Target, the PTS galactosamine/N-acetylgalactosamine transporter subunit IIA of Anaerosalibacter massiliensis: MIKLIGIIIVGHGEFAKGLISSVDVIAGEQKYLQGVEFRLDHSTEDLENNIKKKIETMKECSGLLFLTDIVGGTPFKTCVLLSQDIKNSKVLSGVNLSILLEAIMQKNTKDIEALKENIIKIGKEGIVSFDLKEMK

Starting antibody Fv: VH: EVQLVESGGGLVQPGGSLRLSCAASGFTVSDYAMHWVRQAPGKGLEWVASIDIGYGDTYYADSVKGRFTISADTSKNTAYLQMNSLRAEDTAVYYCARSPESKILPNRLAYWGQGTLVTVSS VL: DIQMTQSPSSLSASVGDRVTITCRASQSISFFLAWYQQKPGKAPKLLIYSADNLESGVPSRFSGSRSGTDFTLTISSLQPEDFATYYCQQYSRGILTFGQGTKVEIK

The predicted pose of the binder on its target:
Amino acid sequence: MIKLIGIIIVGHGEFAKGLISSVDVIAGEQKYLQGVEFRLDHSTEDLENNIKKKIETMKECSGLLFLTDIVGGTPFKTCVLLSQDIKNSKVLSGVNLSILLEAIMQKNTKDIEALKENIIKIGKEGIVSFDLKEMK
Amino acid sequence: EVQLVESGGGLVQPGGSLRLSCAASGFTVSDYAMHWVRQAPGKGLEWVASIDIGYGDTYYADSVKGRFTISADTSKNTAYLQMNSLRAEDTAVYYCARSPESKILPNRLAYWGQGTLVTVSS
Amino acid sequence: DIQMTQSPSSLSASVGDRVTITCRASQSISFFLAWYQQKPGKAPKLLIYSADNLESGVPSRFSGSRSGTDFTLTISSLQPEDFATYYCQQYSRGILTFGQGTKVEIK
Repeated sequence: MIKLIGIIIVGHGEFAKGLISSVDVIAGEQKYLQGVEFRLDHSTEDLENNIKKKIETMKECSGLLFLTDIVGGTPFKTCVLLSQDIKNSKVLSGVNLSILLEAIMQKNTKDIEALKENIIKIGKEGIVSFDLKEMK
Repeated sequence: EVQLVESGGGLVQPGGSLRLSCAASGFTVSDYAMHWVRQAPGKGLEWVASIDIGYGDTYYADSVKGRFTISADTSKNTAYLQMNSLRAEDTAVYYCARSPESKILPNRLAYWGQGTLVTVSS
Repeated sequence: DIQMTQSPSSLSASVGDRVTITCRASQSISFFLAWYQQKPGKAPKLLIYSADNLESGVPSRFSGSRSGTDFTLTISSLQPEDFATYYCQQYSRGILTFGQGTKVEIK
């Protein structure tokens, strides 16, 4: 049984491209990691079609994780609607680099629910404020 | 080579039962979604039921809910359609079909068997 | 329930003609639509999936398109082997629904 979760990042402007560029530097080029841009001149149908093209590159995957920029935005809403028709899929919003890196490390699994819960936790834990005077 | 061979069709009286088999070769049934689609004589295609064995999900058309049960036996690499309380309108050629290689979009029908005829008549 | 209204129910055409078959969904199905060809006495054959992706081994004269909930199958130059019945099929929400079929006959 295939245990590989594909990752598609969908966001406004170059959100997805920027995150993937960071992954390339930190961890090297990753298989089954794709980005989709939502630009000002795109309709919702354009966005759906561009996401569709990336889904078609994920044929070997046992599931699909959508990572989106902002809750309630068009990328998020579009992925939520599409996920109803994609087996073993989940959608996250508010994605940061910590979430993405953890998803990449954990994507060799068939338990996408556990994957989702873990990367949300790691992403929140990675958002910190640090004050040296509070350390000893 | 992917092959699907349906069997178990035949003549049955209204109210009767019949079990169709779809013997698969060239792949493992637990790795794909399996579907039954029927076609009444001279009519169009009608989806009947689907099973995704790996996730245990089953789906049925409203016309057959409560009467038909889709299942699979992984040790025999075979999918089944148990048909109970048969009616004249269930008369059709029944096709077994398999999803494509993609596990995330299993509901298009990439591979088809030759079909088996079920006739419900007194 | 999602209904698929396919038109026309039949058409007559000559070899070399451009043929267009339309399928309309009663509600949004995004791009989750396939087209099948069926010849008499044979099982259907998948031609197009995801509205416009050509299945491997299908001739390039076949194409699909989408505008909203309207889907079109086009055969750019009809060949003798293309006389068959064509079905659209939606696969949104775990349910499969076929159109009524379009029979393409020799003129």

The site spans a charged helical stretch from Glu45 to Met58, helical residues around Leu82 and Asp85, and loops carrying Met1, Lys59 to Gly63, Ile86 and Lys87. Antibody residues are marked HC (heavy chain) or LC (light chain) and numbered sequentially along each chain; unmarked residues belong to the target. All structures and outcomes here come from model predictions, not experiments. Each mutant is built on, and compared with, the running best.

Framework residue LC Tyr49 only grazes Glu56 and Lys59. What does LC p.Tyr49Phe do?

Result: It is predicted to be very harmful, leaving no reliable binding pose. Only a hydroxyl is removed, so that group may matter beside these charged residues, though such faint contacts do not explain so large an effect.

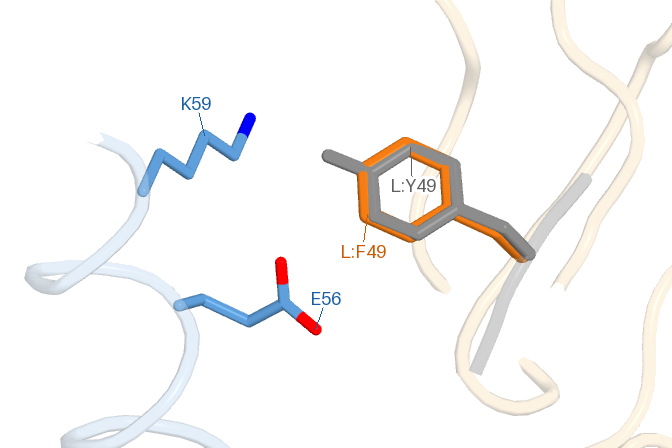
LC p.Tyr49Phe overlaid on the earlier pose near Glu56 and Lys59, with the old side chain gray, the new one orange and target residues blue. Throughout, dashed lines are the polar contacts of just the one model drawn; some don't hold up in repeat predictions, and the text doesn't count them.

HC Pro106 in CDR-H3 rests against Lys87, and LC Asp52 in CDR-L2 forms a salt bridge with Lys52. How does HC p.Pro106Ile/LC p.Asp52Asn fare?

Result: The pair is predicted to be severely harmful, and the complex cannot be placed with confidence. Losing proline's rigidity or aspartate's charge could each be responsible.

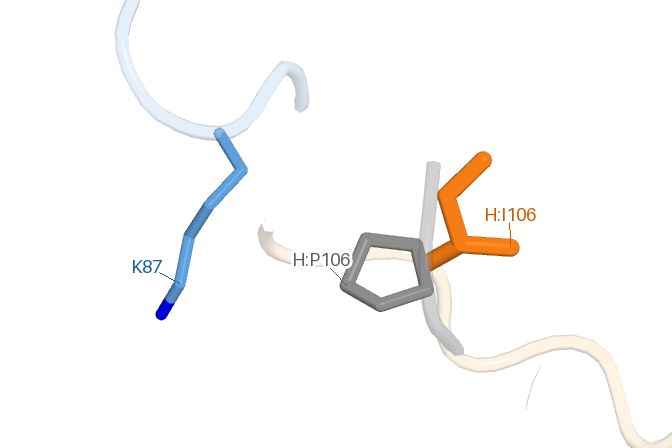
HC p.Pro106Ile overlaid on the earlier pose beside Lys87.

HC Ile104 in CDR-H3 packs against Met58, Gly63 and Ile86, and its backbone hydrogen-bonds to that of Lys87. What happens with HC p.Ile104Leu/LC p.Asp52Ser, which also changes the partner of Lys52?

Result: This is predicted to be very harmful, with no dependable pose. Leucine is hydrophobic but branches differently, and serine cannot form a salt bridge. Their effects cannot be separated.

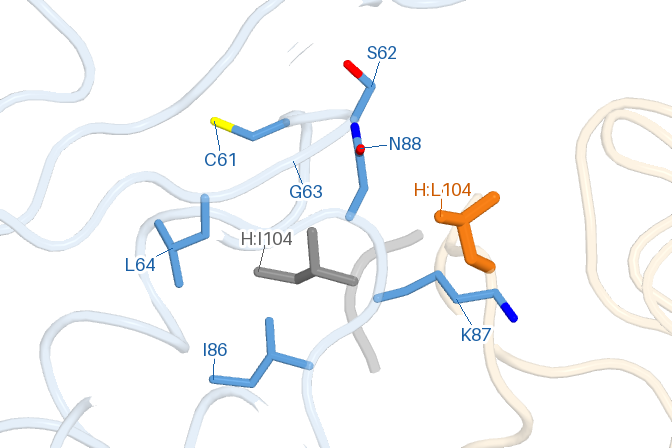
HC p.Ile104Leu overlaid on the earlier pose near Gly63, Leu64, Ile86 and Lys87.

LC Phe31 in CDR-L1 lies against Lys52 and Leu82. What follows from changing it along with the isoleucine beside Ile86, in HC p.Ile104Lys/LC p.Phe31Tyr?

Result: No convincing pose emerges, and the mutant is predicted to be strongly harmful. Lysine brings positive charge to a greasy patch near Lys87, while tyrosine adds a hydroxyl near Leu82. Either might spoil the fit.

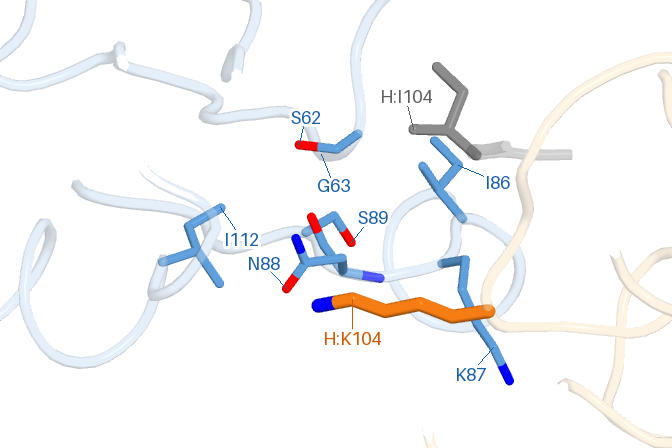
HC p.Ile104Lys overlaid on the earlier pose near Gly63, Ile86 and Lys87.

HC Tyr55 in CDR-H2 hydrogen-bonds to the Ser62 backbone and leans on Lys87 and Asn88. What is the effect of HC p.Tyr55Asp?

Result: It is predicted to be helpful and becomes the running best. HC Asp55 gives up the ring's contacts for a salt bridge with Lys87. Matching this lysine's charge appears to be worth more than covering it.

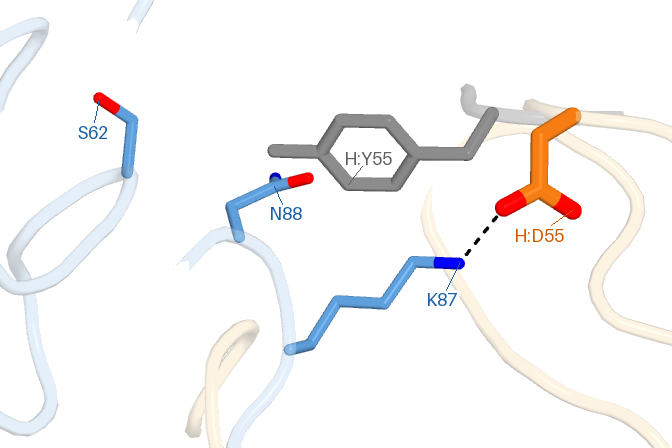
HC p.Tyr55Asp with Ser62, Lys87 and Asn88.

HC Lys103 in CDR-H3 now just brushes Lys59, Cys61 and Lys87, and LC Asn53 in CDR-L2 scarcely reaches Lys52 and Glu56. How does HC p.Lys103Ile/LC p.Asn53Phe compare?

Result: Together they are predicted to be helpful, and both are carried forward. HC Ile103 packs against Met1, and LC Phe53 lies across Lys52, Lys53 and Glu56, although HC Leu105 loses touch with Ile86. The gain may come from the ring covering the carbon stems of charged side chains, from removing a positive charge near target lysines, or from both.

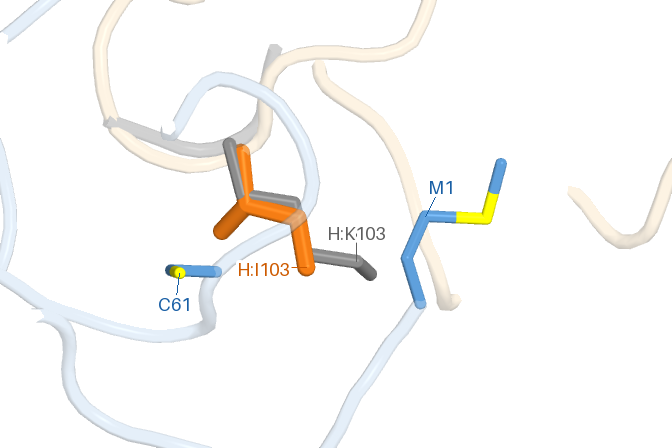
HC p.Lys103Ile with Met1 and Cys61.

LC Ser30 in CDR-L1 hydrogen-bonds to Glu48, while LC Phe53 covers Lys52, Lys53 and Glu56. What does LC p.Ser30Thr/p.Phe53Arg do?

Result: The combination is predicted to be very harmful. LC Thr30 packs against Glu48, Leu81 and Leu82. LC Arg53 forms a salt bridge with Glu56 but sits close to the positive Lys52, while HC Arg108 and LC Tyr49 lose their contacts with Glu56. The new arginine may be displacing existing partners while adding repulsion.

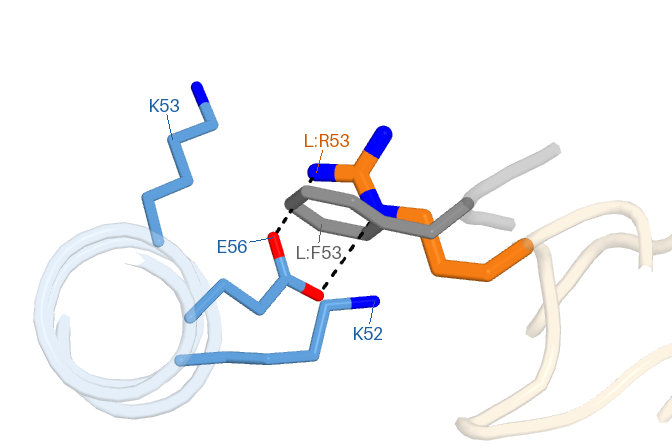
LC p.Phe53Arg with Lys52, Lys53 and Glu56.

What if LC p.Ser30Thr is made alone, changing only the serine bonded to Glu48?

Result: It is predicted to be harmless, with no real gain, and is not kept. Packing against Glu48, Leu81 and Leu82 seems to offset the lost hydrogen bond. This points to LC Arg53 as the problem in the previous mutant.

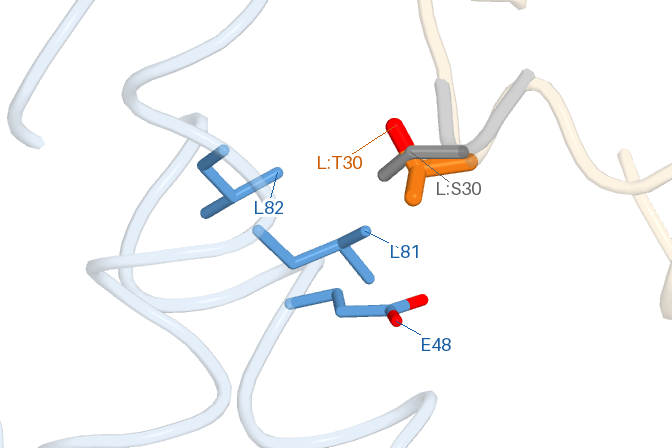
LC p.Ser30Thr with Glu48, Leu81 and Leu82.

HC Arg108 in CDR-H3 forms a salt bridge with Glu56 but lies near the like-charged Lys59. LC Tyr49 now packs against Glu56 and hydrogen-bonds to Lys59. How does HC p.Arg108Asn/LC p.Tyr49His fare?

Result: It is predicted to be severely harmful. HC Asn108 makes no lasting contact, and LC His49 hardly reaches Glu56. HC Asp52, Asp55 and Asp57 also lose Lys87, suggesting a wider shift. Given the earlier phenylalanine mutant, losing the tyrosine is a plausible cause, but it is not isolated here.

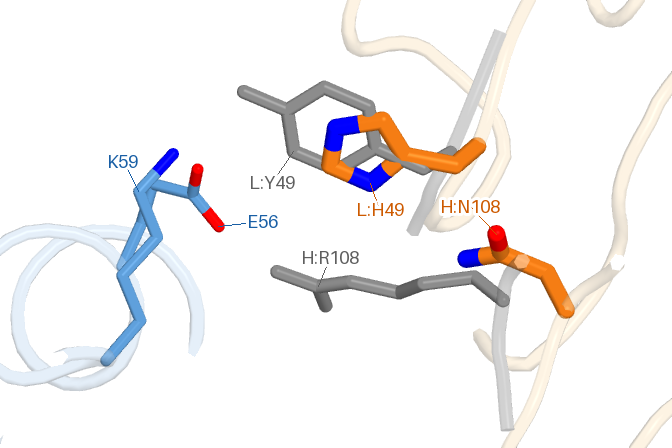
HC p.Arg108Asn/LC p.Tyr49His with Glu56 and Lys59.

HC Tyr32 in CDR-H1 makes only glancing contact with Met1, and LC Asp52 still pairs with Lys52. What comes of HC p.Tyr32Arg/LC p.Asp52Trp?

Result: These mutations are predicted to be very harmful, and no trustworthy pose is found. Tryptophan replaces a charge partner with a bulky ring, which could account for this, though the arginine may contribute.

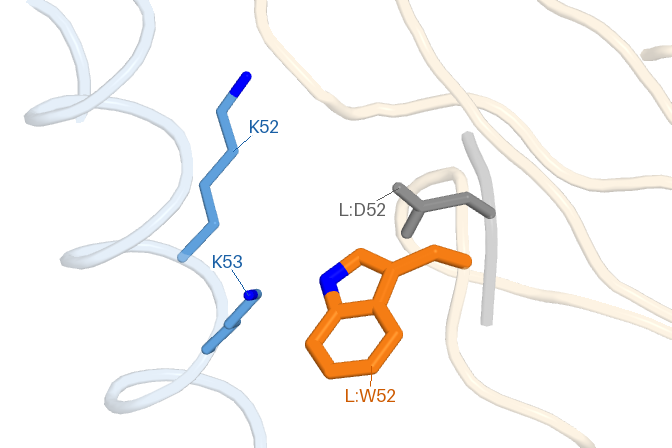
LC p.Asp52Trp with Lys52 and Lys53.

HC Ser102 in CDR-H3 sits against Lys59. What happens when it changes together with the aspartate facing Lys52, in HC p.Ser102Gly/LC p.Asp52Glu?

Result: The mutant is predicted to be harmful, though less so than the others that replace LC Asp52. LC Glu52 keeps the salt bridge and packs against Lys52, while HC Gly102 only skims Met1 and Lys59. Keeping the charge may limit the damage, with the cost coming from a looser loop or the longer acid.

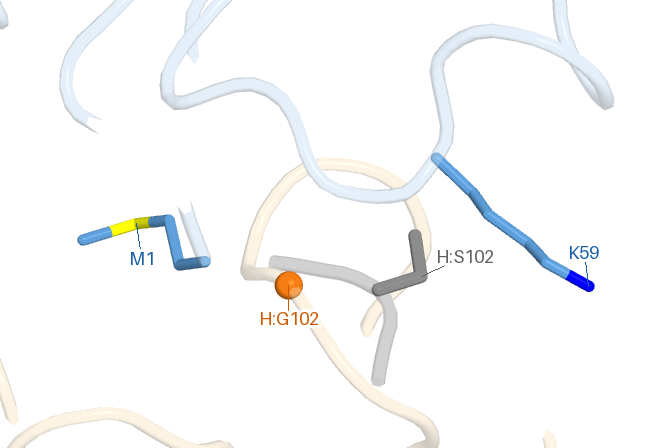
HC p.Ser102Gly with Met1 and Lys59.

LC Tyr91 in CDR-L3 has no consistent contact with the target. What does LC p.Tyr91Phe change?

Result: It is predicted to be harmless, and the running best stands. LC Phe91 packs against Asp85 and LC Arg93 gains a hydrogen bond to Gln84, but LC Ser92 loses its bond to Asp85. These changes appear to cancel.

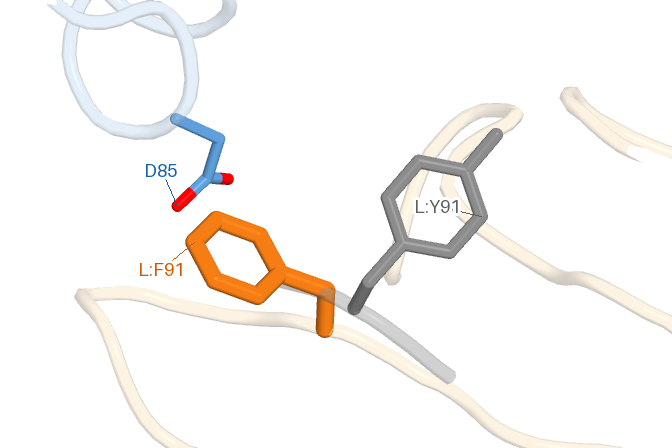
LC p.Tyr91Phe with Asp85.

HC Ile103 packs against Met1. What is the effect of shortening it with HC p.Ile103Val?

Result: The swap is predicted to be harmless but no improvement, so isoleucine stays. Valine still reaches Met1, suggesting that either branched hydrophobic side chain will do.

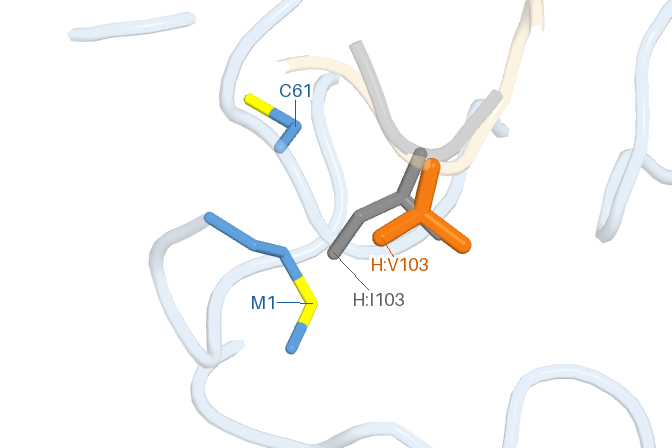
HC p.Ile103Val with Met1 and Cys61.

HC Arg108 still pairs with Glu56 close to Lys59, and LC Ser30 still bonds to Glu48. How does HC p.Arg108Tyr/LC p.Ser30Thr compare?

Result: This pair is predicted to be helpful and becomes the running best. HC Tyr108 has no stable target contact, and LC Thr30 packs against Glu48 and Leu82. HC Ile104 gains packing on Ile86, and LC Tyr49 takes over from LC Ser50 in hydrogen-bonding to Glu56. Since threonine alone made little difference, HC Tyr108 probably drives the gain, perhaps indirectly. Relief of repulsion from Lys59 may help, but the asparagine mutant removed that charge too and fared badly alongside LC His49.

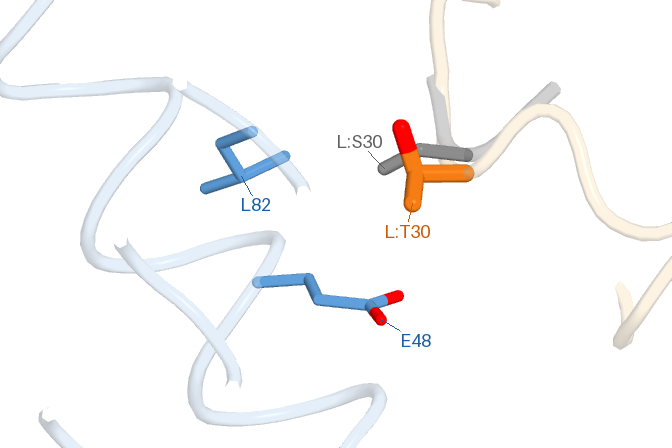
LC p.Ser30Thr with Glu48 and Leu82.

The best design overall carries HC p.Tyr55Asp/p.Lys103Ile/p.Arg108Tyr and LC p.Ser30Thr/p.Asn53Phe. It is predicted to be far better than the start, with a confidently modelled interface.

Final antibody Fv: VH: EVQLVESGGGLVQPGGSLRLSCAASGFTVSDYAMHWVRQAPGKGLEWVASIDIGDGDTYYADSVKGRFTISADTSKNTAYLQMNSLRAEDTAVYYCARSPESIILPNYLAYWGQGTLVTVSS VL: DIQMTQSPSSLSASVGDRVTITCRASQSITFFLAWYQQKPGKAPKLLIYSADFLESGVPSRFSGSRSGTDFTLTISSLQPEDFATYYCQQYSRGILTFGQGTKVEIK

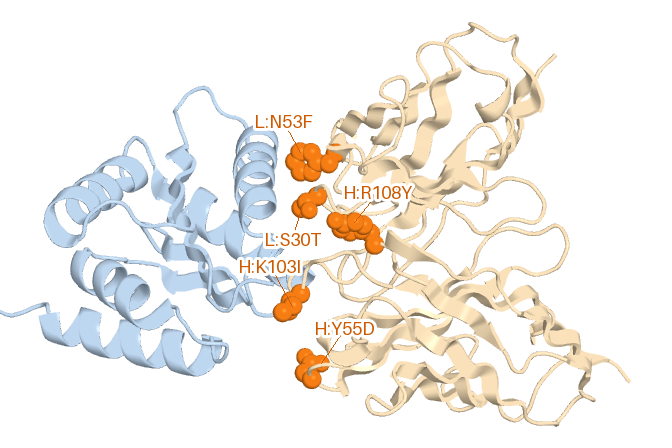
The whole final complex, with the target pale blue, the antibody pale orange and side chains that differ from the start as orange spheres.

The predictions favor acidic partners for the target's lysines: HC Asp52, Asp55 and Asp57 around Lys87, and LC Asp52 at Lys52. They also favor hydrophobic packing, with HC Ile104 against Leu64 and Ile86, isoleucine or valine at HC 103 against Met1, LC Phe31 and Phe32 on Leu82, and LC Phe53 across Lys52, Lys53 and Glu56. Tyrosine suits LC 49, where it bonds to both Glu56 and Lys59, and is preferred to arginine at HC 108. LC 30 accepts serine or threonine, and LC 91 tyrosine or phenylalanine. LC Arg66 at Glu48, and LC Ser92 and Arg93 at Asp85, complete the interface but were never varied.

The predictions argue against replacing LC Tyr49 or placing arginine at LC 53, beside Lys52. They also discourage changing LC Asp52, LC Phe31, HC Ser102, HC Ile104 or HC Pro106, although those positions were only altered in pairs, so their individual importance remains uncertain.